The target is the BclA C-terminal domain-containing protein from Clostridium.

Target sequence: MNSQVYNFYPDPLYVIGTNSNAYQSGNGNFYSITASGLSILGIGTNYLIQLSNPSGTNKTLYLYKFSMSITGTSIGVTMTFIRNGSFTTAGTSVTPVNTNFALTAPSSIAIVKHGSSTPIGSTIVLTTVQTTQIYTENIDSIIAMPPNTTLLIQITSSVALLQTIAINLFSYEF

Starting minibinder: SNPQERFLRRLARVLLRLSPEIGDRVRRFYDFVRENGHLDDALIAELLAIQERYGRRIEAELRREEAAQ

In silico complex, binder last:
């Protein structure tokens, strides 16, 4: 039980609740992070996505949902979420897009990059194997990233030939 | 050496046996992958086309090479 309402009057208190996702998107706190055309070639090779909440921000990032689609002759990856994982190469930056269409919303605090590189970090929060074309993980806010934390999503191929990957990550911040 | 360049060289050997022309086209990308640590967009497009036609044959040949070592 996350909240309590007390009625001190003879008449019942009438309240209207709203879905927390609708509240966050309506306040301009919800972001979509997308990347496509990501490529992984060879068994054991990695593709990495790093999400960072830099030091000095005054918000916590909450992860809501992650989805991944793959095409290839054969499909097989292991996906691992690494707490405070990172990689050092510059990679390709992605700008999070606010999901409230009233386009004056502030920019996300999140720093996102992806690339082929060597992963740093070993504290696994989630791991799964994907052998089908589509995967969705409902994180549902159980991962919280306060300032000065990172998340590394490591995609490791279990097949030899090229796989082409697209991802979508939903987050909110306050 | 990076794993993607190493695998690309193995793949090109297999492709040279299927078609010298195709193998030679893939070999042109070795320097890019070595220097940049990632695949060139033109290489990705080439590999997609090759895999559409030869993907299962390439996989079988790679498995055959693995067993012979």
């Amino acid at each position: 039980m996350n909240s309590q309402v007390y009625n001190f009057y003879p008449d019942p208190l009438y309240v209207i609740g709203t879905n927390s996702n609708a509240y966050q998107s309506g306040n301009g706190n919800f972001y979509s992070i997308t990347a496509s055309g990501l490529s992984i070639l060879g068994i054991g090779t990695n593709y990495l996505i790093q999400l960072s909440n830099p030091s000095g921000t005054n918000k916590t990032l909450y992860l809501y949902k992650f989805s991944m689609s793959i095409t290839g002759t054969s499909i097989g990856v292991t996906m691992t979420f690494i707490r405070n994982g990172s990689f050092t190469t510059a990679g390709t930056s992605v700008t999070p897009v606010n999901t409230n269409f009233a386009l004056t919303a502030p920019s996300s605090i999140a720093i996102v990059k992806h690339g082929s590189s060597t992963p740093i970090g070993s504290t696994i929060v989630l791991t799964t194997v994907q052998t089908t074309q589509i995967y969705t993980e409902n994180i549902d806010s159980i991962i919280a990233m306060p300032p000065n934390t990172t998340l590394l999503i490591q995609i490791t191929s279990s097949v030899a030939l090229l796989q082409t990957i697209a991802i979508n990550l939903f987050s909110y911040e306050f | 050496s990076n794993p993607q360049e190493r695998f690309l060289r193995r793949l090109a050997r297999v492709l040279l046996r299927l078609s010298p022309e195709i193998g030679d086209r893939v070999r042109r990308f070795y320097d890019f992958v070595r220097e940049n640590g990632h695949l060139d967009d033109a290489l990705i497009a080439e590999l997609l086309a090759i895999q559409e036609r030869y993907g299962r044959r390439i996989e079988a040949e790679l498995r055959r090479e693995e067993a012979a070592q």

All structures and binding effects described here are computed, and none has been measured.

## Mutant 1: position 4

Changing Q to D at position 4, in the binder's first helix, is predicted to improve binding. Q4 rests against target T45, whereas D4 lies against target L41 and hydrogen-bonds to target S116. A short carboxylate is a good partner for a serine hydroxyl, which may explain the gain. Binder F7 picks up the contact with T45, and other contacts rearrange on both binding helices. This mutant becomes the best design so far.

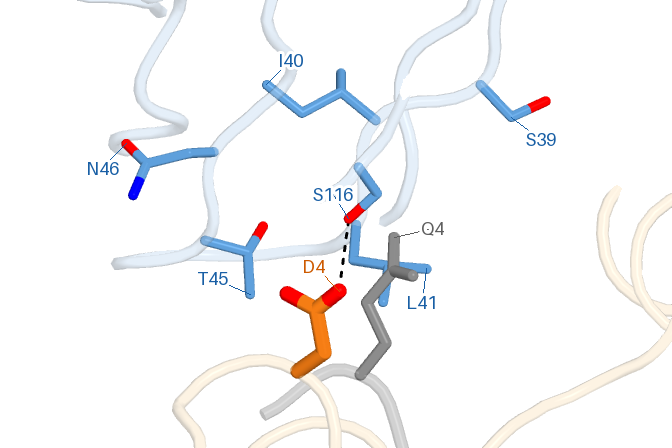
Q to D at position 4 near target L41, T45 and S116, with the old side chain in gray, the new one in orange and target residues in blue. These views use one predicted model apiece and draw its polar contacts as dashes; some don't hold up in repeat predictions, and the text doesn't count them.

## Mutant 2: positions 47 and 51

With L to K at position 47 and Q to K at position 51, the design is predicted to bind far worse. Both original residues sit in the third helix and touch target L162, and Q51 also contacts target L161 and hydrogen-bonds to the L162 backbone. The mutant cannot be placed reliably on the target. Two positive charges probably suit these leucines poorly, though neither change can be blamed alone.

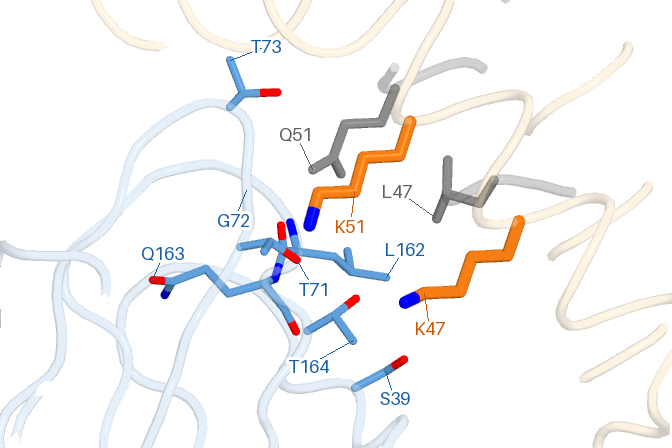
L to K at position 47 and Q to K at position 51, laid onto the earlier pose near target T73 and L162.

## Mutant 3: position 4

D to Y at position 4 is expected to hurt. The ring touches target S39 and L41, but the hydrogen bond to target S116 disappears and the binder shifts. Binder F7 leaves target T45, and binder L8 leaves L41. New contacts form elsewhere, but they apparently do not make up for what the small aspartate provides.

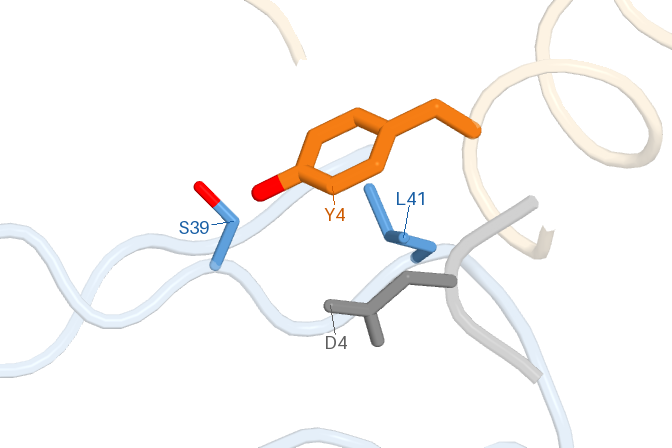
D to Y at position 4 beside target S39 and L41, with the old binder laid onto the new pose.

## Mutant 4: positions 10 and 56

The mutant with R to K at position 10 and R to F at position 56 comes out behind in the prediction. R10, in the first helix, only grazes target I43, and R56, in the third, only grazes target T73. Neither replacement keeps a consistent contact. Such faint interactions do little to explain the loss.

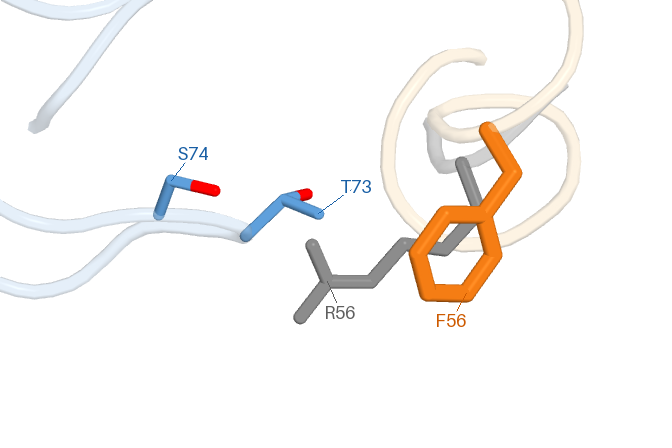
R to F at position 56, with target T73 and S74.

## Mutant 5: positions 44 and 55

Together, I to V at position 44 and G to A at position 55 are expected to hurt binding badly. Both lie in the third helix. V44 brushes target S39 and L162 just as I44 does, while A55 keeps glycine's light contact with target L161 and loses the one with T73. The contacts do not account for so large a drop, and the two changes cannot be separated.

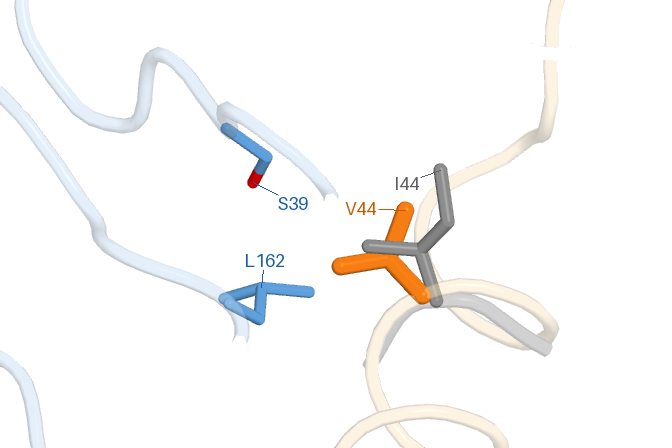
I to V at position 44, with target S39 and L162.

## Mutant 6: position 7

F to Y at position 7 comes out ahead in the prediction. F7 projects from the first helix onto target L41, G42, T45, A160 and L162. Y7 keeps the first three contacts, and a hydrogen bond to the A160 backbone replaces the packing against the last two. Exposed loop backbone offers a natural partner for the added hydroxyl, so tyrosine likely gains a polar anchor while keeping the benefit of a ring. The mutant, carrying D4 and Y7, is now the best design so far.

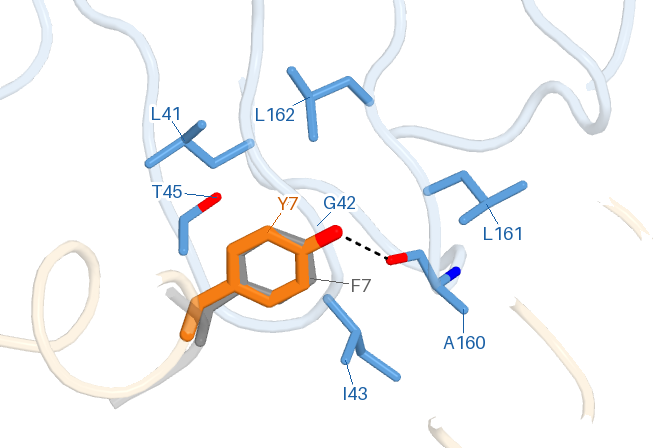
F to Y at position 7 among target L41, G42, T45, A160 and L162.

## Mutant 7: position 7

A change from Y to T at position 7 is predicted to weaken binding greatly. T7 touches only target L41, giving up G42, T45 and the bond to the A160 backbone. Binder D4 also loses its bond to target S116, and binder L62 comes away from A160. Threonine has a hydroxyl, but it seems too short to span these target loops as an aromatic ring does.

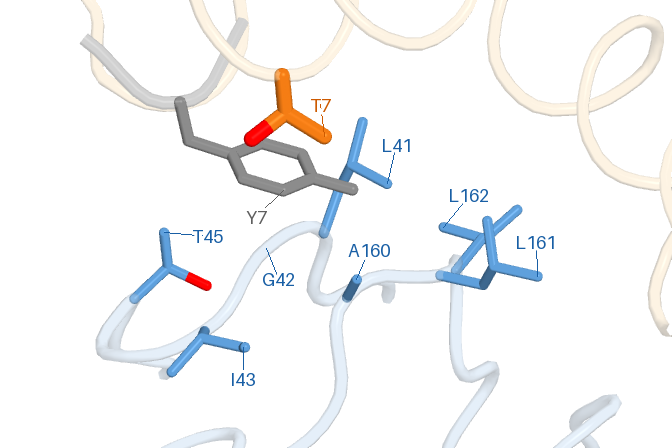
Y to T at position 7, with target L41, G42, T45 and A160.

## Mutant 8: position 44

The design is predicted to bind much worse with I to D at position 44. I44 lies against target S39, close to L162, and with aspartate there the model finds no dependable binding arrangement. A charge may be costly where a nonpolar side chain used to sit, or the change may disturb the binder's own fold.

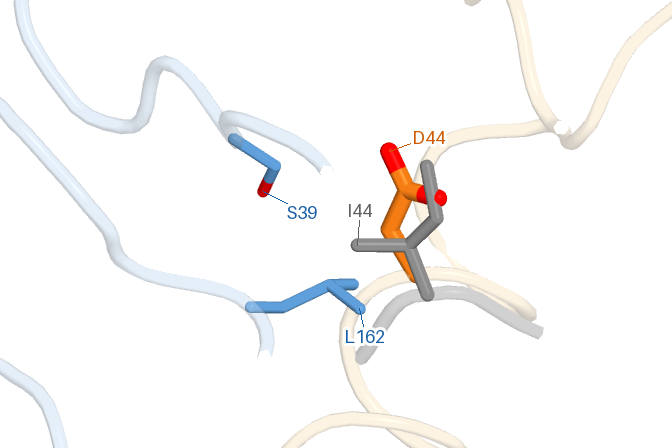
I to D at position 44, laid onto the earlier pose beside target S39 and L162.

## Mutant 9: position 51

Q to F at position 51 falls far behind in the prediction. F51 still lies against target L161 and L162, but its ring cannot make glutamine's hydrogen bond to the L162 backbone. Although the neighbouring side chains are hydrophobic, this spot appears to need a polar group for the backbone. A new bond from binder E59 to target S74 does not offset the loss.

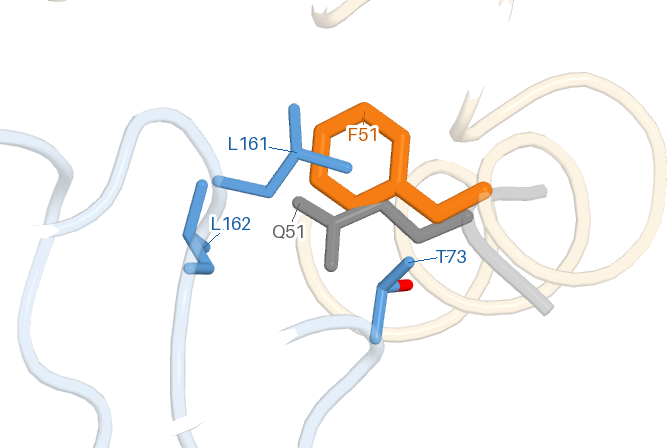
Q to F at position 51, with target T73, L161 and L162.

## Mutant 10: position 51

Changing Q to N at position 51 is expected to hurt. Asparagine has the same amide on a side chain one carbon shorter. It still touches target L161 but loses both the packing and the backbone bond at L162, while binder E59 again bonds to target S74. This suggests that reach matters here as well as polarity.

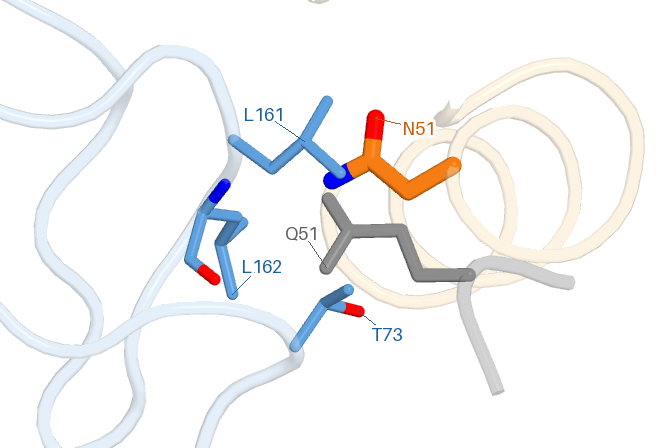
Q to N at position 51, with target T73, L161 and L162.

## Mutant 11: position 59

With E to Y at position 59, the mutant is predicted to bind worse. E59, in the third helix, lies along target A160 and L161, whereas Y59 contacts only A160. Binder P3 gains a contact with target T118 and binder Q51 bonds to the backbone of target L41, without a net benefit. The slender, flexible glutamate may fit this loop more easily than a rigid ring.

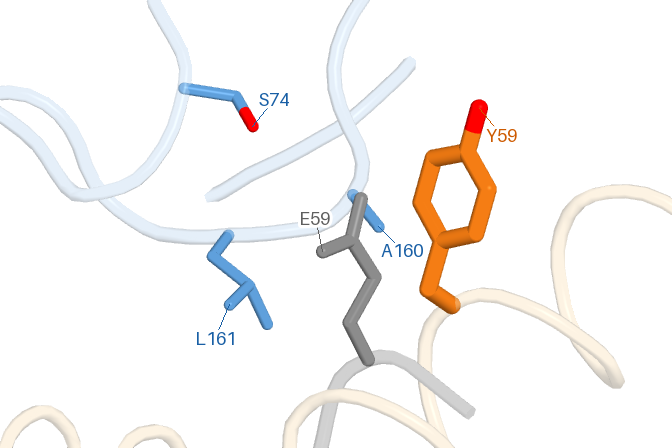
E to Y at position 59, with target S74, A160 and L161.

## Mutant 12: positions 51 and 56

Pairing Q to N at position 51 with R to L at position 56 leaves the design behind in the prediction. Neither R56 nor L56 holds a lasting contact with the target. This time N51 keeps the bond to the backbone of target L162, though it packs only against L161. Asparagine is also unfavorable alone, so the results suggest that it is an imperfect substitute for glutamine even when the bond forms.

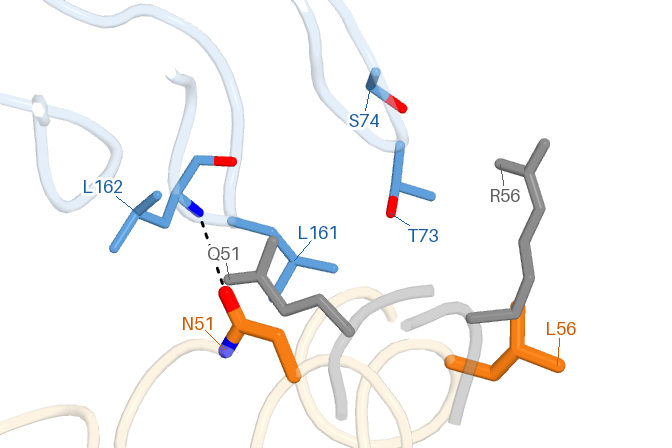
Q to N at position 51 and R to L at position 56, with target T73, S74, L161 and L162.

## Mutant 13: positions 48 and 58

The combination of L to Y at position 48 and I to V at position 58, both in the third helix, is predicted to bind worse. L48 only skims target L162, while Y48 packs against it and hydrogen-bonds to target T164 and the Q163 backbone. V58 keeps isoleucine's contact with target L161. The added bonds leave the decline unexplained, and either change could be responsible.

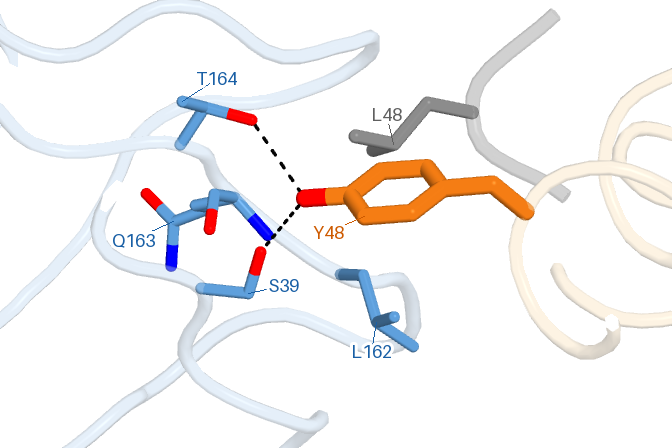
L to Y at position 48, with target L162, Q163 and T164.

## Mutant 14: position 4

D to P at position 4 is expected to hurt severely. P4 makes only a glancing contact with target T45, losing L41 and the bond to S116. Binder Y7 also leaves T45, and binder L62 leaves target A160, although the third helix gains bonds to target T73 and S74. Proline has no polar side chain to offer S116, and a second proline directly after binder P3 may also reshape the start of the helix.

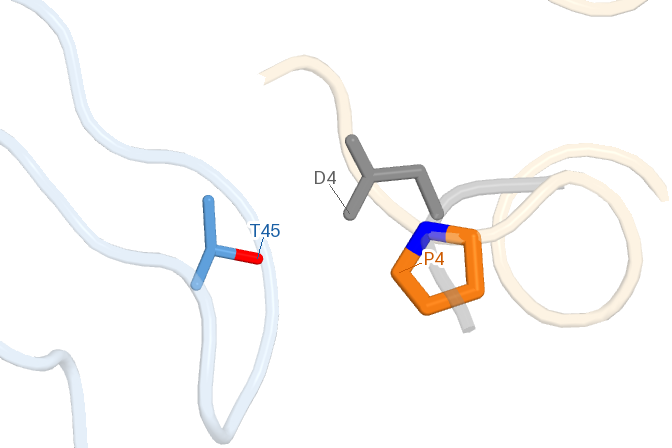
D to P at position 4 near target T45, with the old binder laid onto the new pose.

## Mutant 15: position 10

The prediction places R to L at position 10 behind the best design so far. Arginine's faint contact with target I43 vanishes, and leucine finds no regular partner. Binder P3 gains target T45 and binder E59 bonds to target S74, so the contacts offer no clear cause. Both mutants lacking R10 do worse, but only this one isolates the position.

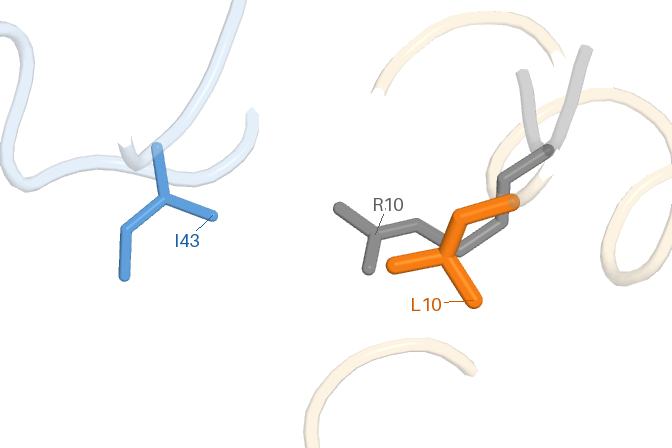
R to L at position 10, with target I43.

## Mutant 16: positions 4 and 59

D to W at position 4 together with E to Y at position 59 is predicted to bind far worse. W4 spreads over target S39, L41 and L162 but makes no bond to S116. Y59 touches target S74, A160 and L161 and bonds to the L161 backbone. The binder shifts, and its Y7 trades target T45 and the A160 backbone bond for L161 and a bond to the L162 backbone. The bulky rings probably win their contacts at the expense of a better placement.

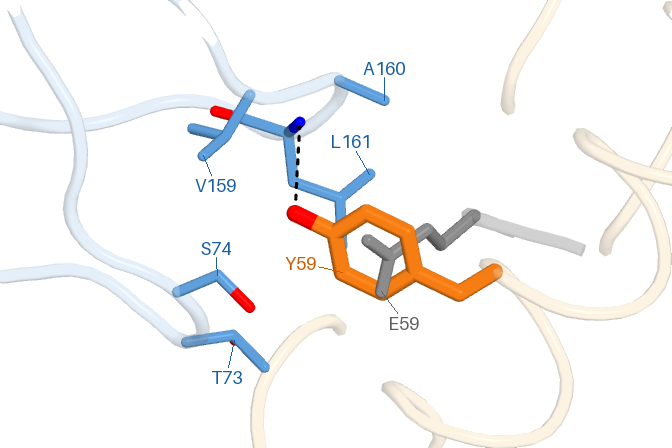
E to Y at position 59, with target S74, A160 and L161.

## Mutant 17: positions 11 and 62

With L to M at position 11 and L to Y at position 62, the design is predicted to bind better. L11, in the first helix, has no stable target contact, whereas M11 just reaches target A160. Y62, in the third helix, rests on A160 as L62 does. Binder E59 gains a bond to target S74, while binder L8 leaves target L41 and binder Q51 stops packing on target L162. The longer side chains may enclose the small alanine more fully, but neither is tested alone. Both changes are kept.

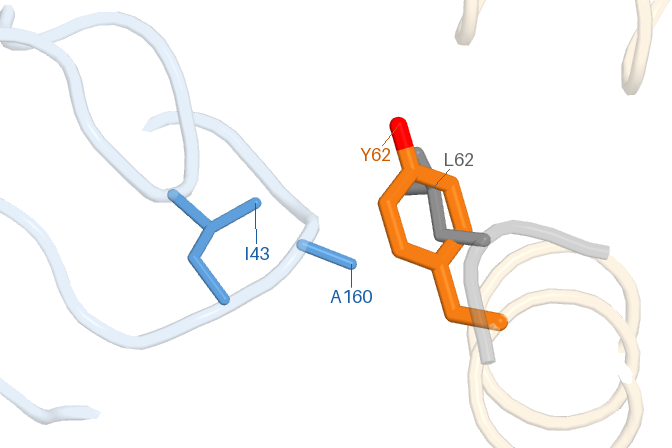
L to Y at position 62 near target I43 and A160, with the old binder laid onto the new pose.

## The final design

Mutant 17 is the best overall and is predicted to bind far better than the starting design, with a confidently modelled interface. It carries Q to D at position 4, F to Y at position 7, L to M at position 11 and L to Y at position 62.

Final sequence: SNPDERYLRRMARVLLRLSPEIGDRVRRFYDFVRENGHLDDALIAELLAIQERYGRRIEAEYRREEAAQ

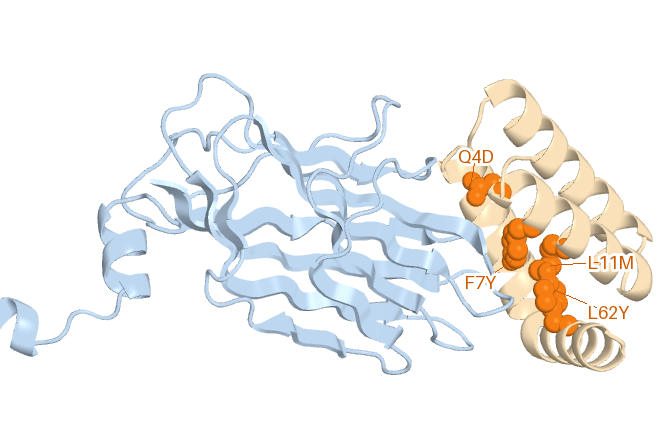
The final complex, with the target in pale blue, the binder in pale orange and side chains that differ from the start as orange spheres.

The predictions favor a binder that covers the target loops at L41–G42 and A160–L162 with nonpolar surface and adds a few well-placed hydrogen bonds. In the first helix, they favor a small acidic residue at position 4 to meet target S116, and a tyrosine at position 7 to span the loops and bond to the A160 backbone. In the third helix, they favor glutamine at position 51, which is long enough to lie on target L161 and bond to the L162 backbone. Hydrophobic binder residues complete the modelled interface, with L47 and L48 on target L162, I58 on L161 and Y62 on A160, the last supported only as a pair with M11. Binder E59 lies on target L161 and bonds to S74, although that bond also appears in many poorer mutants.

The predictions disfavor large rings or proline at position 4, threonine at 7, aspartate at 44, asparagine or phenylalanine at 51, tyrosine at 59 and paired lysines at 47 and 51. They also favor keeping R10, and I44 with G55, despite their modest contacts. Extra contacts alone do not improve predicted binding, particularly when the binder shifts and loses its bond to target S116.